The target is a type II toxin-antitoxin system RelE/ParE family toxin from unclassified Salinisphaera.

Target sequence: MIYNVYLRRAAERDVVEAQQWYEQQQAGLAAEFNAEFNALMDRLAEAPFLYPQKYRGVRRAVLRRFPFLIWYQVQESRITILACTHGKANPIKLPSRLR

Starting nanobody, numbered sequentially along the chain: QVQLVESGGRLVQTGGSLRLSCAASGDTDSIRVIGWFRQAPGKEREFVAAIYWLVGTTYYADSVAGRFTISRDNAKNTVALQMNSLKPEDTAIYYCAADVSDDDDIRFDYWGQGTQVTVSS

In silico complex, binder last:
């Protein structure tokens, strides 16, 4: 059975914002960020429990080349991406986004 | 609003490959998710594959996982469905559909007219 990855609307916006920021830094970086993000989505679909839980059933994956954290949960055959946050982002707001 | 036109359906042999295309027009900036659905004679329409329009994340029905690949051509406002290792059970009218919702629910409110795929034994 393959798990399917779904994004909350807020997680979609996180990814788009990161892409936009990287493209402003250098042409082509948005495409590289997007490719690594979706490669991680493929890995999660194959191995949803690869990363440990960090907060009340929420798991945290990491991108390798970019300092971003992917917060997700697994329910039955569904993976839900809750947030895509910079590694130095303010952690105070994170619990409300993970609900 | 959003208009969707499918193309590429035809007759192919079992084990063959086929690439479908979905051209989106109108308010394409509002598109969140593009999906492919299919309906065989006498059966209910079923989900096949979907892609998040901006971020490119994809998901698939169990019956097609590993055989079908959905992708987007960012320059052309088109979504493709590459279908490999086709089986007679894949015979259906294939529909492209769009979700334009701004909440966490995905609802496919816009539909194309469909394209026929027939896989012969």
């Amino acid at each position: 059975m393959i798990y399917n990855v779904y994004l909350r609307r807020a997680a979609e916006r996180d990814v788009v914002e990161a892409q936009q920021w990287y493209e402003q830094q250098q042409a082509g970086l948005a495409a590289e960020f997007n490719a690594e993000f979706n490669a991680l989505m493929d890995r999660l679909a194959e191995a949803p429990f690869l990363y440990p839980q960090k907060y009340r059933g929420v798991r945290r994956a990491v991108l390798r080349r970019f300092p971003f954290l992917i917060w997700y949960q697994v329910q039955e055959s569904r993976i839900t991406i809750l947030a895509c946050t910079h590694g130095k982002a303010n952690p105070i707001k994170l619990p409300s986004r993970l609900r | 609003q959003v208009q969707l036109v499918e193309s590429g359906g035809r007759l192919v042999q079992t084990g063959g490959s086929l690439r479908l295309s979905c051209a989106a027009s109108g308010d394409t900036d509002s598109i969140r998710v593009i999906g492919w659905f299919r309906q065989a004679p006498g059966k209910e329409r079923e989900f096949v594959a979907a892609i998040y329009w901006l971020v490119g994340t994809t998901y698939y029905a169990d019956s097609v996982a590993g055989r079908f690949t959905i992708s987007r051509d960012n320059a052309k406002n088109t979504v493709a469905l590459q279908m490999n290792s086709l089986k007679p059970e894949d015979t259906a009218i294939y529909y492209c559909a769009a979700d334009v919702s701004d909440d966490d629910d995905i609802r496919f409110d816009y539909w194309g007219q469909g394209t026929q795929v027939t896989v012969s034994s």

Every structure and every effect on binding described here is predicted by computation, not measured.

What happens when the nanobody's CDR2 loop takes two substitutions, Gly56 to Gln and Thr57 to Asn? The result is a far poorer predicted binder. Gly56 only grazes the target's Asn38, but Thr57 nestles against the target's Val5, Leu7 and Met41 and hydrogen bonds to Asn38. Threonine offers a methyl group for the greasy residues and a hydroxyl for the polar one, a combination asparagine lacks. The variant has no reliable placement on the target, and the starting design stays.

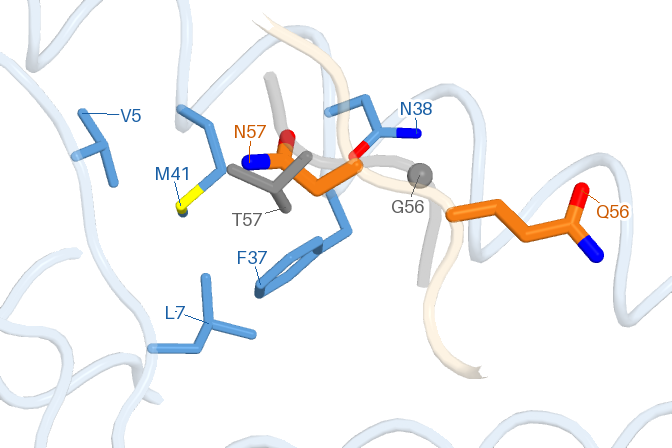
Thr57 to Asn and Gly56 to Gln, with old side chains in gray, new ones in orange and the target's Val5, Leu7, Phe37, Asn38 and Met41 in blue. Here and below, any dashes link polar atoms that lie close in one sampled model; a bond that most other predictions lack is treated as absent in the text.

How does Tyr52 to Thr, also in CDR2, fare? It underperforms badly in silico. The binder's Tyr52 lies against the target's Tyr6, Leu7 and Glu12 and hydrogen bonds to the Leu7 backbone, spanning a strand and a helix. Threonine keeps a hydroxyl but probably has neither the reach nor the broad face for this job, and no trustworthy complex emerges.

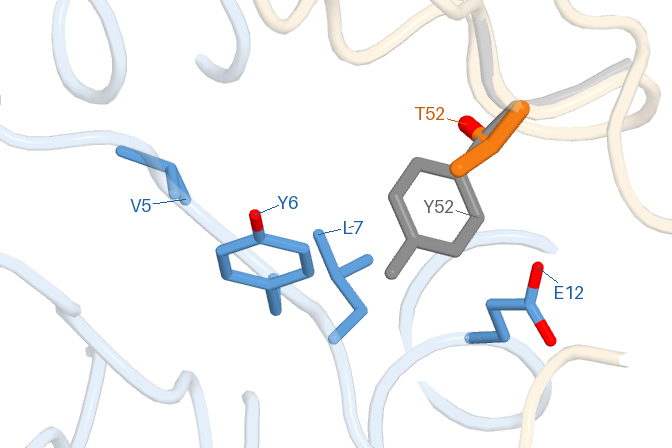
Tyr52 to Thr, overlaid on the earlier pose beside the target's Val5, Tyr6, Leu7 and Glu12.

What about Gly56 to Leu with Thr57 to Ser? The modelled interaction gets much weaker, with no dependable binding position. Serine lacks the methyl group that likely helps Thr57 fit against the target's Val5, Leu7 and Met41. Leucine also adds bulk near the target's Asn38, so either substitution could be responsible.

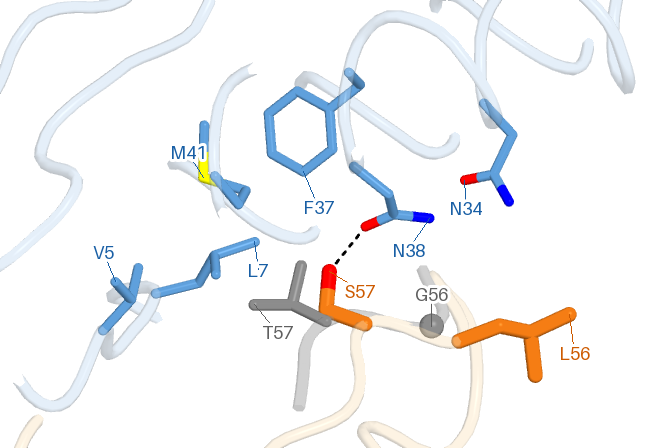
Thr57 to Ser and Gly56 to Leu near the target's Val5, Leu7, Asn34, Phe37, Asn38 and Met41.

And if Gly56 to Gln is paired with Thr58 to Ala, its CDR2 neighbor? This is a better predicted binder, and it becomes the best design so far. Gln56 brushes the target's Asn34 as well as Asn38, while position 58 has no lasting contact before or after. Such light touches hardly explain the gain, and neither substitution can take sole credit. Still, glutamine can evidently fit at 56, which points to Asn57 as the trouble in the first step.

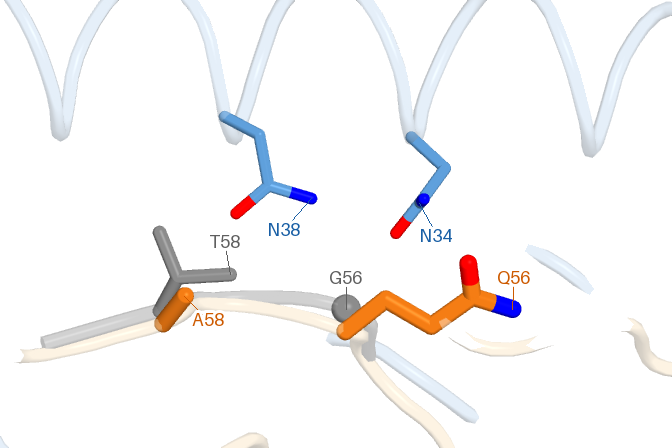
Gly56 to Gln and Thr58 to Ala, with the target's Asn34 and Asn38.

With that pair carried forward, what does Tyr52 to Arg do? It gives a much poorer predicted binder. Arginine is long and could in principle pair with the target's Glu12, yet the variant finds no convincing pose. A flexible, charged chain seems a poor stand-in for the ring that rests on the target's Tyr6 and Leu7.

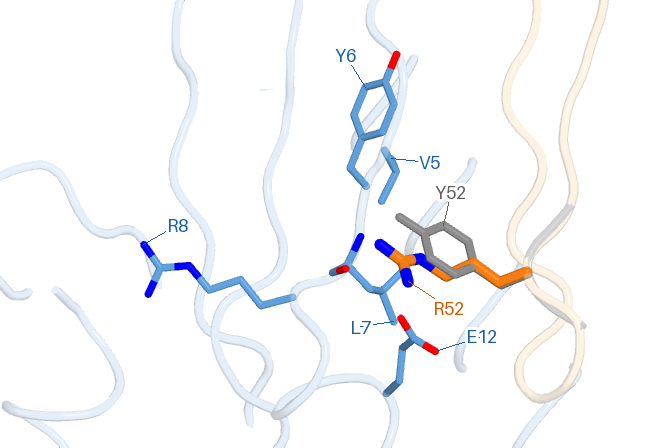
Tyr52 to Arg, overlaid on the earlier pose with the target's Val5, Tyr6, Leu7, Arg8 and Glu12.

How does another CDR2 substitution, Tyr59 to Gln, play out? The modelled interaction gets stronger, making this the best design so far. Gln59 keeps the tyrosine's contacts with the target's Asn4 and Tyr6 and adds a hydrogen bond to the Val5 backbone. An amide is a natural partner for the exposed edge of a strand, which may explain the gain. Elsewhere in the binder, Val55 settles against the target's Leu7, and framework residue Asp62 gains a hydrogen bond to the target's Ile2 backbone.

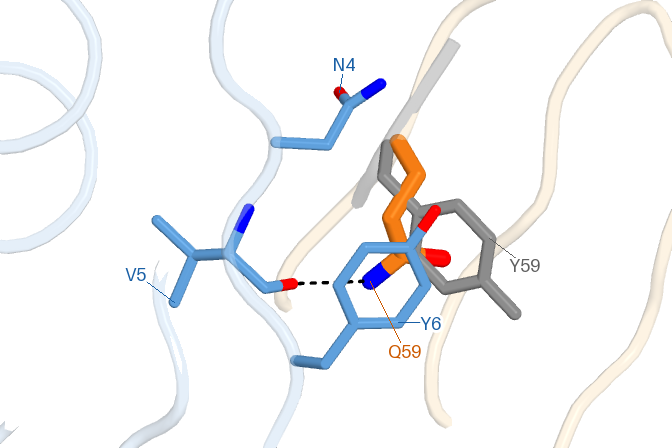
Tyr59 to Gln alongside the target's Asn4, Val5 and Tyr6.

What comes of Arg32 to Pro in CDR1 together with Ser101 to Phe in CDR3? The pair underperforms by a wide margin in silico, and its placement is uncertain. The binder's Arg32 forms a salt bridge with the target's Glu12, hydrogen bonds to the Leu7 backbone and leans on Arg9 despite their like charges. Proline can make neither polar link. Ser101 has no regular target contact, so losing the arginine is the likelier cause, though the phenylalanine may contribute.

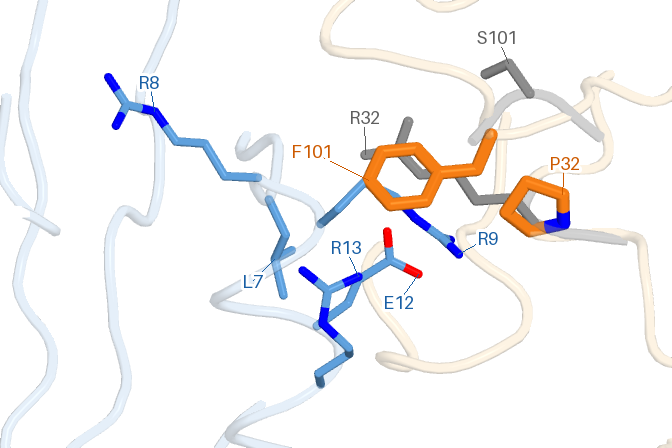
Arg32 to Pro and Ser101 to Phe, overlaid on the earlier pose with the target's Leu7, Arg8, Arg9, Glu12 and Arg13.

What if Tyr52 to Arg is combined with Thr57 to Ser? Predicted binding is far weaker, and the complex cannot be modelled with confidence. The binder gives up both the ring and the methyl-bearing side chain that flank the target's Leu7. Arg52 has already had this effect alone, so the step says little about serine.

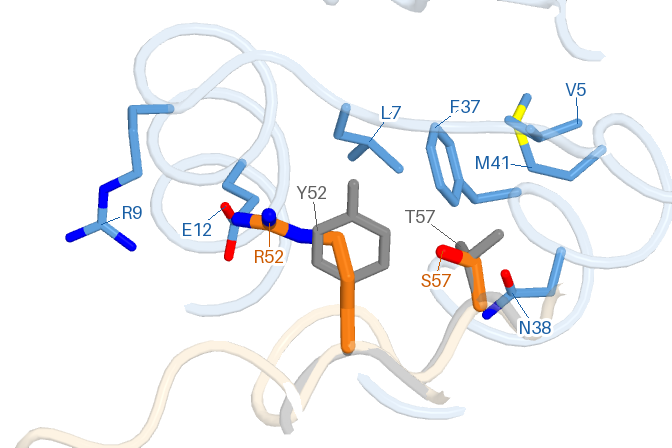
Tyr52 to Arg and Thr57 to Ser, overlaid on the earlier pose with the target's Val5, Leu7, Arg9, Glu12, Phe37, Asn38 and Met41.

How does Thr57 to Tyr do by itself? It makes a far poorer predicted binder. Tyr57 still touches the target's Val5, Asn38 and Met41 and even hydrogen bonds to Asp42, but it loses Leu7 and the hydrogen bond to Asn38. Although the binder's Gln59 picks up the target's Val5, both Tyr52 and Gln59 come away from the target's Tyr6, and the binder's Tyr60 loses its backbone hydrogen bond to Asn4. The ring appears too large for the spot, shifting its neighbors along the strand.

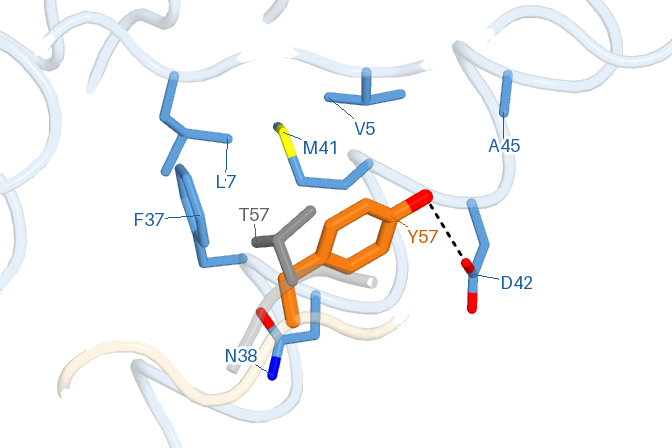
Thr57 to Tyr among the target's Val5, Leu7, Phe37, Asn38, Met41, Asp42 and Ala45.

Where do Arg32 to Gln and Thr57 to Phe lead? The modelled interaction weakens sharply, leaving no credible pose. Neutral glutamine cannot form a salt bridge with the target's Glu12. Phenylalanine brings tyrosine-like bulk to position 57 and has no hydroxyl for the target's Asn38. Either loss might be enough.

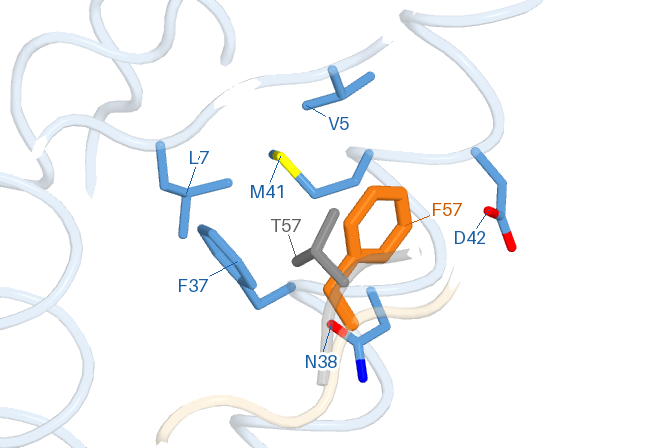
Thr57 to Phe with the target's Val5, Leu7, Phe37, Asn38, Met41 and Asp42.

What about Thr57 to Tyr alongside Gln59 to Ser? This variant heavily underperforms the best design so far in silico. Tyr57 again misses the target's Leu7 and the hydrogen bond to Asn38, while Ser59, probably too short, holds none of glutamine's contacts. The binder's Asp104 gains a backbone hydrogen bond to the target's Tyr6, but Tyr52 loses touch with that residue, and Val55 and Tyr60 lose their backbone bonds to the target's Asn38 and Asn4. A smaller side chain at 59 does not rescue the ring at 57.

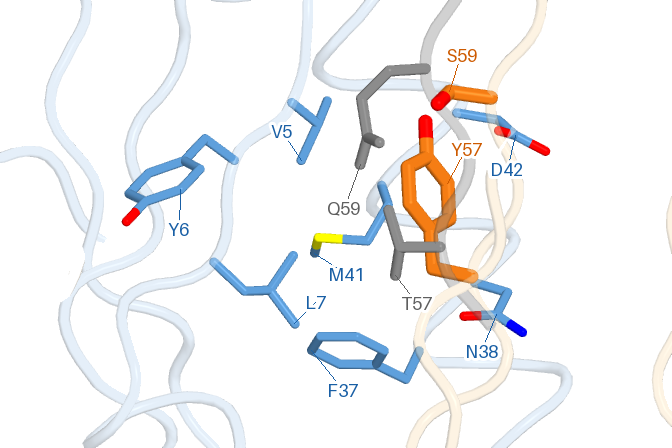
Thr57 to Tyr and Gln59 to Ser near the target's Val5, Tyr6, Leu7, Phe37, Asn38, Met41 and Asp42.

How do Arg32 to Glu and, in CDR2, Leu54 to Phe compare? Together they yield a much poorer predicted binder with no settled position. Glu32 might complement the target's Arg9, but it would also face Glu12, replacing attraction with repulsion. The binder's Leu54 rests on the target's Val16, and whether a ring suits that spot cannot be separated from the charge reversal.

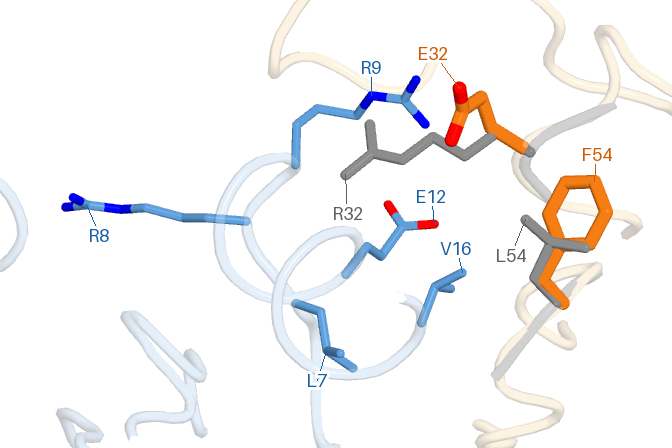
Arg32 to Glu and Leu54 to Phe, overlaid on the earlier pose with the target's Leu7, Arg8, Arg9, Glu12 and Val16.

What follows from Arg32 to Trp with Asp104 to Glu in CDR3? The modelled interaction gets far weaker. Trp32 lies against the target's Arg9 but gives up the Glu12 salt bridge and the Leu7 hydrogen bond. Glu104 keeps its hydrogen bond to the Arg9 backbone and shifts its packing from Arg8 to Arg9, where the binder's Asp103 adds a backbone bond. Meanwhile, the binder's Tyr52, Val55 and Asp62 lose their holds on the target's Glu12, Leu7 and Ile2, respectively. Extra contact around Arg9 apparently cannot make up for these losses.

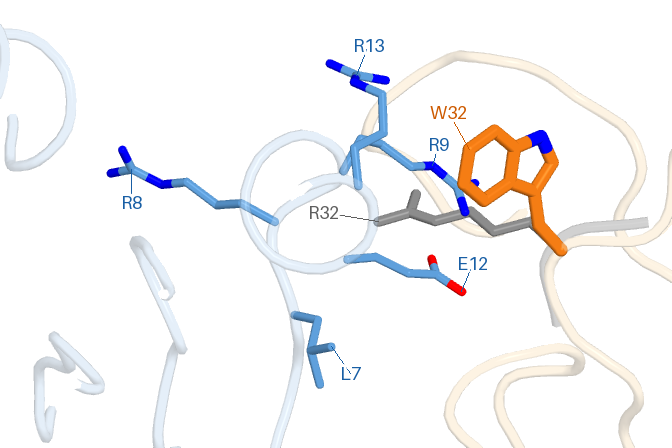
Arg32 to Trp beside the target's Leu7, Arg8, Arg9, Glu12 and Arg13.

What does Asp102 to Tyr do in CDR3? Predicted binding is about the same, so the substitution is not kept. The salt bridge to the target's Arg9 gives way to a hydrogen bond from the binder's backbone. That charge pair seems to be worth little, as is often true of salt bridges exposed to water.

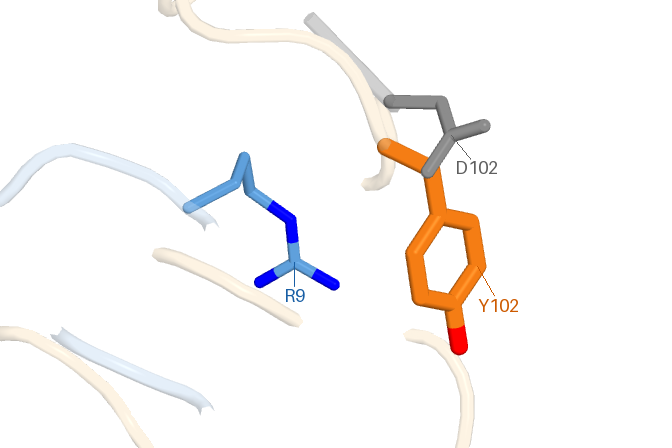
Asp102 to Tyr next to the target's Arg9.

And Ser101 to Asn with Asp102 to Val? The variant performs roughly level with the best design so far in silico and is set aside. Asn101 skims the target's Arg9, and Val102 trades the salt bridge for a backbone hydrogen bond, as tyrosine did. Two such different side chains giving the same contact suggests that position 102 is undemanding.

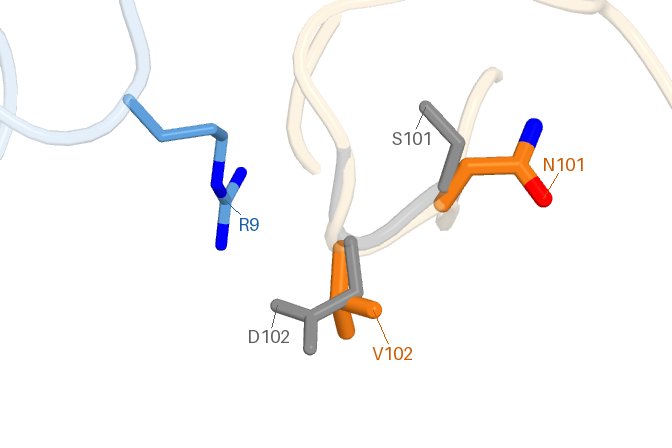
Asp102 to Val and Ser101 to Asn with the target's Arg9.

What is the effect of Ser101 to Thr alone? The modelled interaction is essentially unchanged, and serine stays. Threonine adds a methyl group and only a glancing contact with the target's Arg9, consistent with a position on the fringe of the interface.

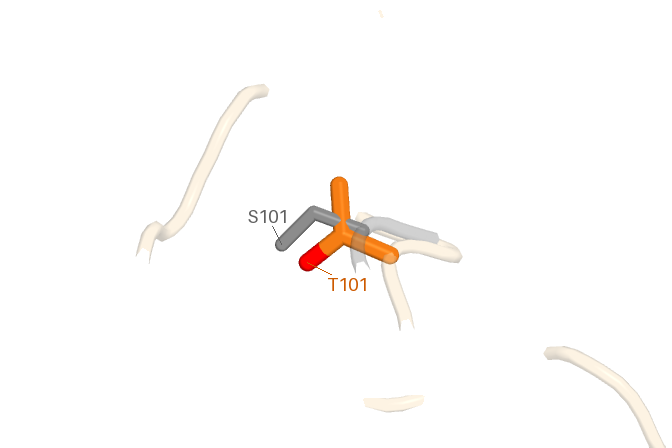
Ser101 to Thr, with no target residue close enough to draw.

How about Asp29 to Ser in CDR1 with Phe108 to Tyr in CDR3? The pair outperforms the best design so far in silico and takes its place. Neither position has a sustained contact with the target before or after, so contacts do not explain the gain. Removing a charge and adding a hydroxyl might affect how the loops sit, but that is conjecture, and their separate effects are unknown.

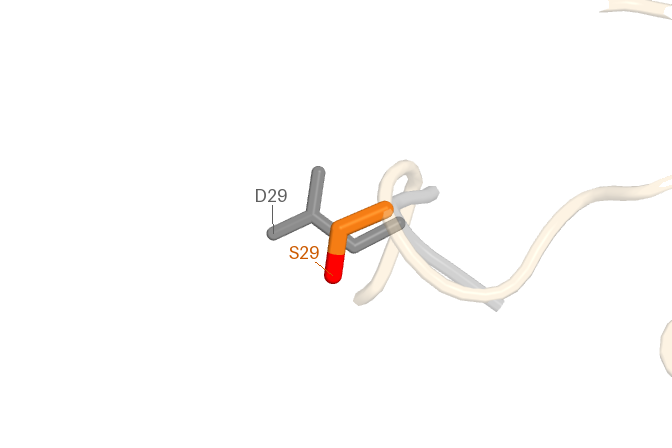
Asp29 to Ser, with no target residue within drawing range.

On this background, how does Tyr52 to Arg fare? Once more it is a far poorer predicted binder, with no reliable pose. The changes in the other loops evidently do not make up for the tyrosine's fit against the target's Tyr6, Leu7 and Glu12.

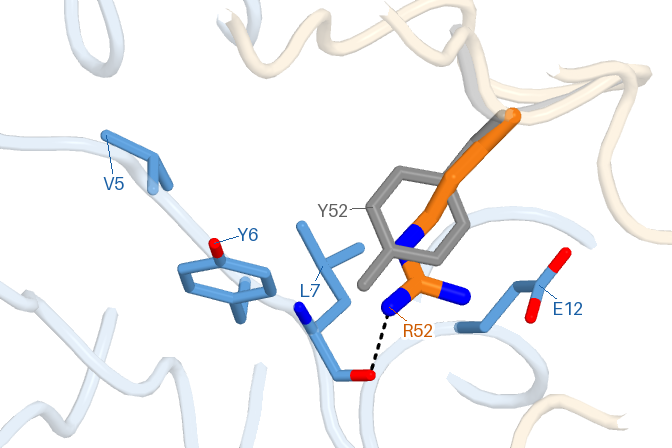
Tyr52 to Arg with the target's Val5, Tyr6, Leu7 and Glu12.

What does Asp102 to Asn bring? The modelled interaction holds about steady, and the substitution is not adopted. In this background Asp102 makes only faint contact with the target's Arg9, while Asn102 hydrogen bonds to it. That bond brings no clear benefit, in line with the other substitutions here.

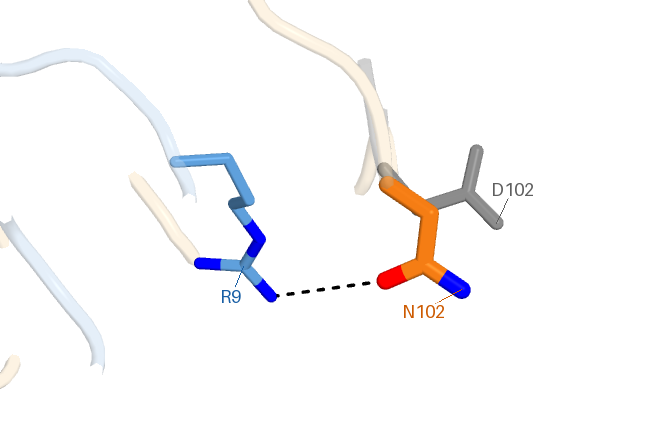
Asp102 to Asn beside the target's Arg9.

The best design overall carries Asp29 to Ser, Gly56 to Gln, Thr58 to Ala, Tyr59 to Gln and Phe108 to Tyr. It is a far better predicted binder than the starting nanobody, with a confidently modelled interface.

Final sequence: QVQLVESGGRLVQTGGSLRLSCAASGDTSSIRVIGWFRQAPGKEREFVAAIYWLVQTAQYADSVAGRFTISRDNAKNTVALQMNSLKPEDTAIYYCAADVSDDDDIRYDYWGQGTQVTVSS

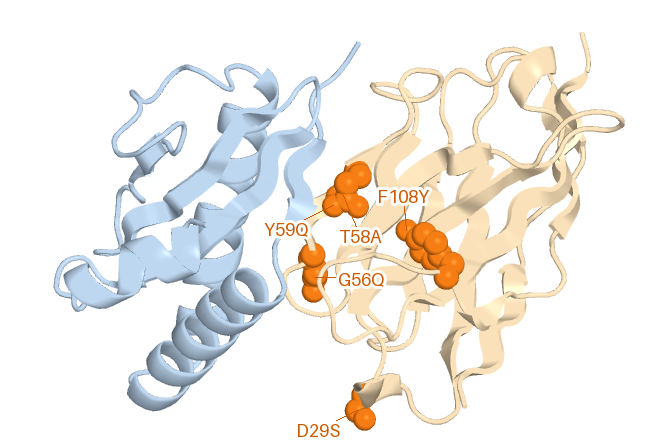
The final complex, with the target in pale blue, the binder in pale orange and side chains that differ from the start as orange spheres.

The predictions favor a binder that follows the target's strand from Asn4 to Leu7 and grips the helices beside it. They call for tyrosine at binder position 52, covering Tyr6, Leu7 and Glu12, and compact threonine at 57, fitting against Val5, Leu7 and Met41 while bonding to Asn38. At 59 they prefer glutamine, whose amide reaches the Val5 backbone. Arginine at 32 appears to anchor the binder to Glu12 and the Leu7 backbone, although it was only ever replaced alongside another residue. Supporting contacts come from the binder's Leu54 and Val55 on the target's Val16 and Val15, Asp104 at Arg8 and Arg9, and framework residues Tyr60, Asp62 and Ala65 near the target's N-terminus.

The predictions argue against losing the ring at 52, putting a ring or any other tested replacement at 57, and removing or reversing the charge at 32. They also offer little reward for chasing the target's Arg9 from positions 101 and 102.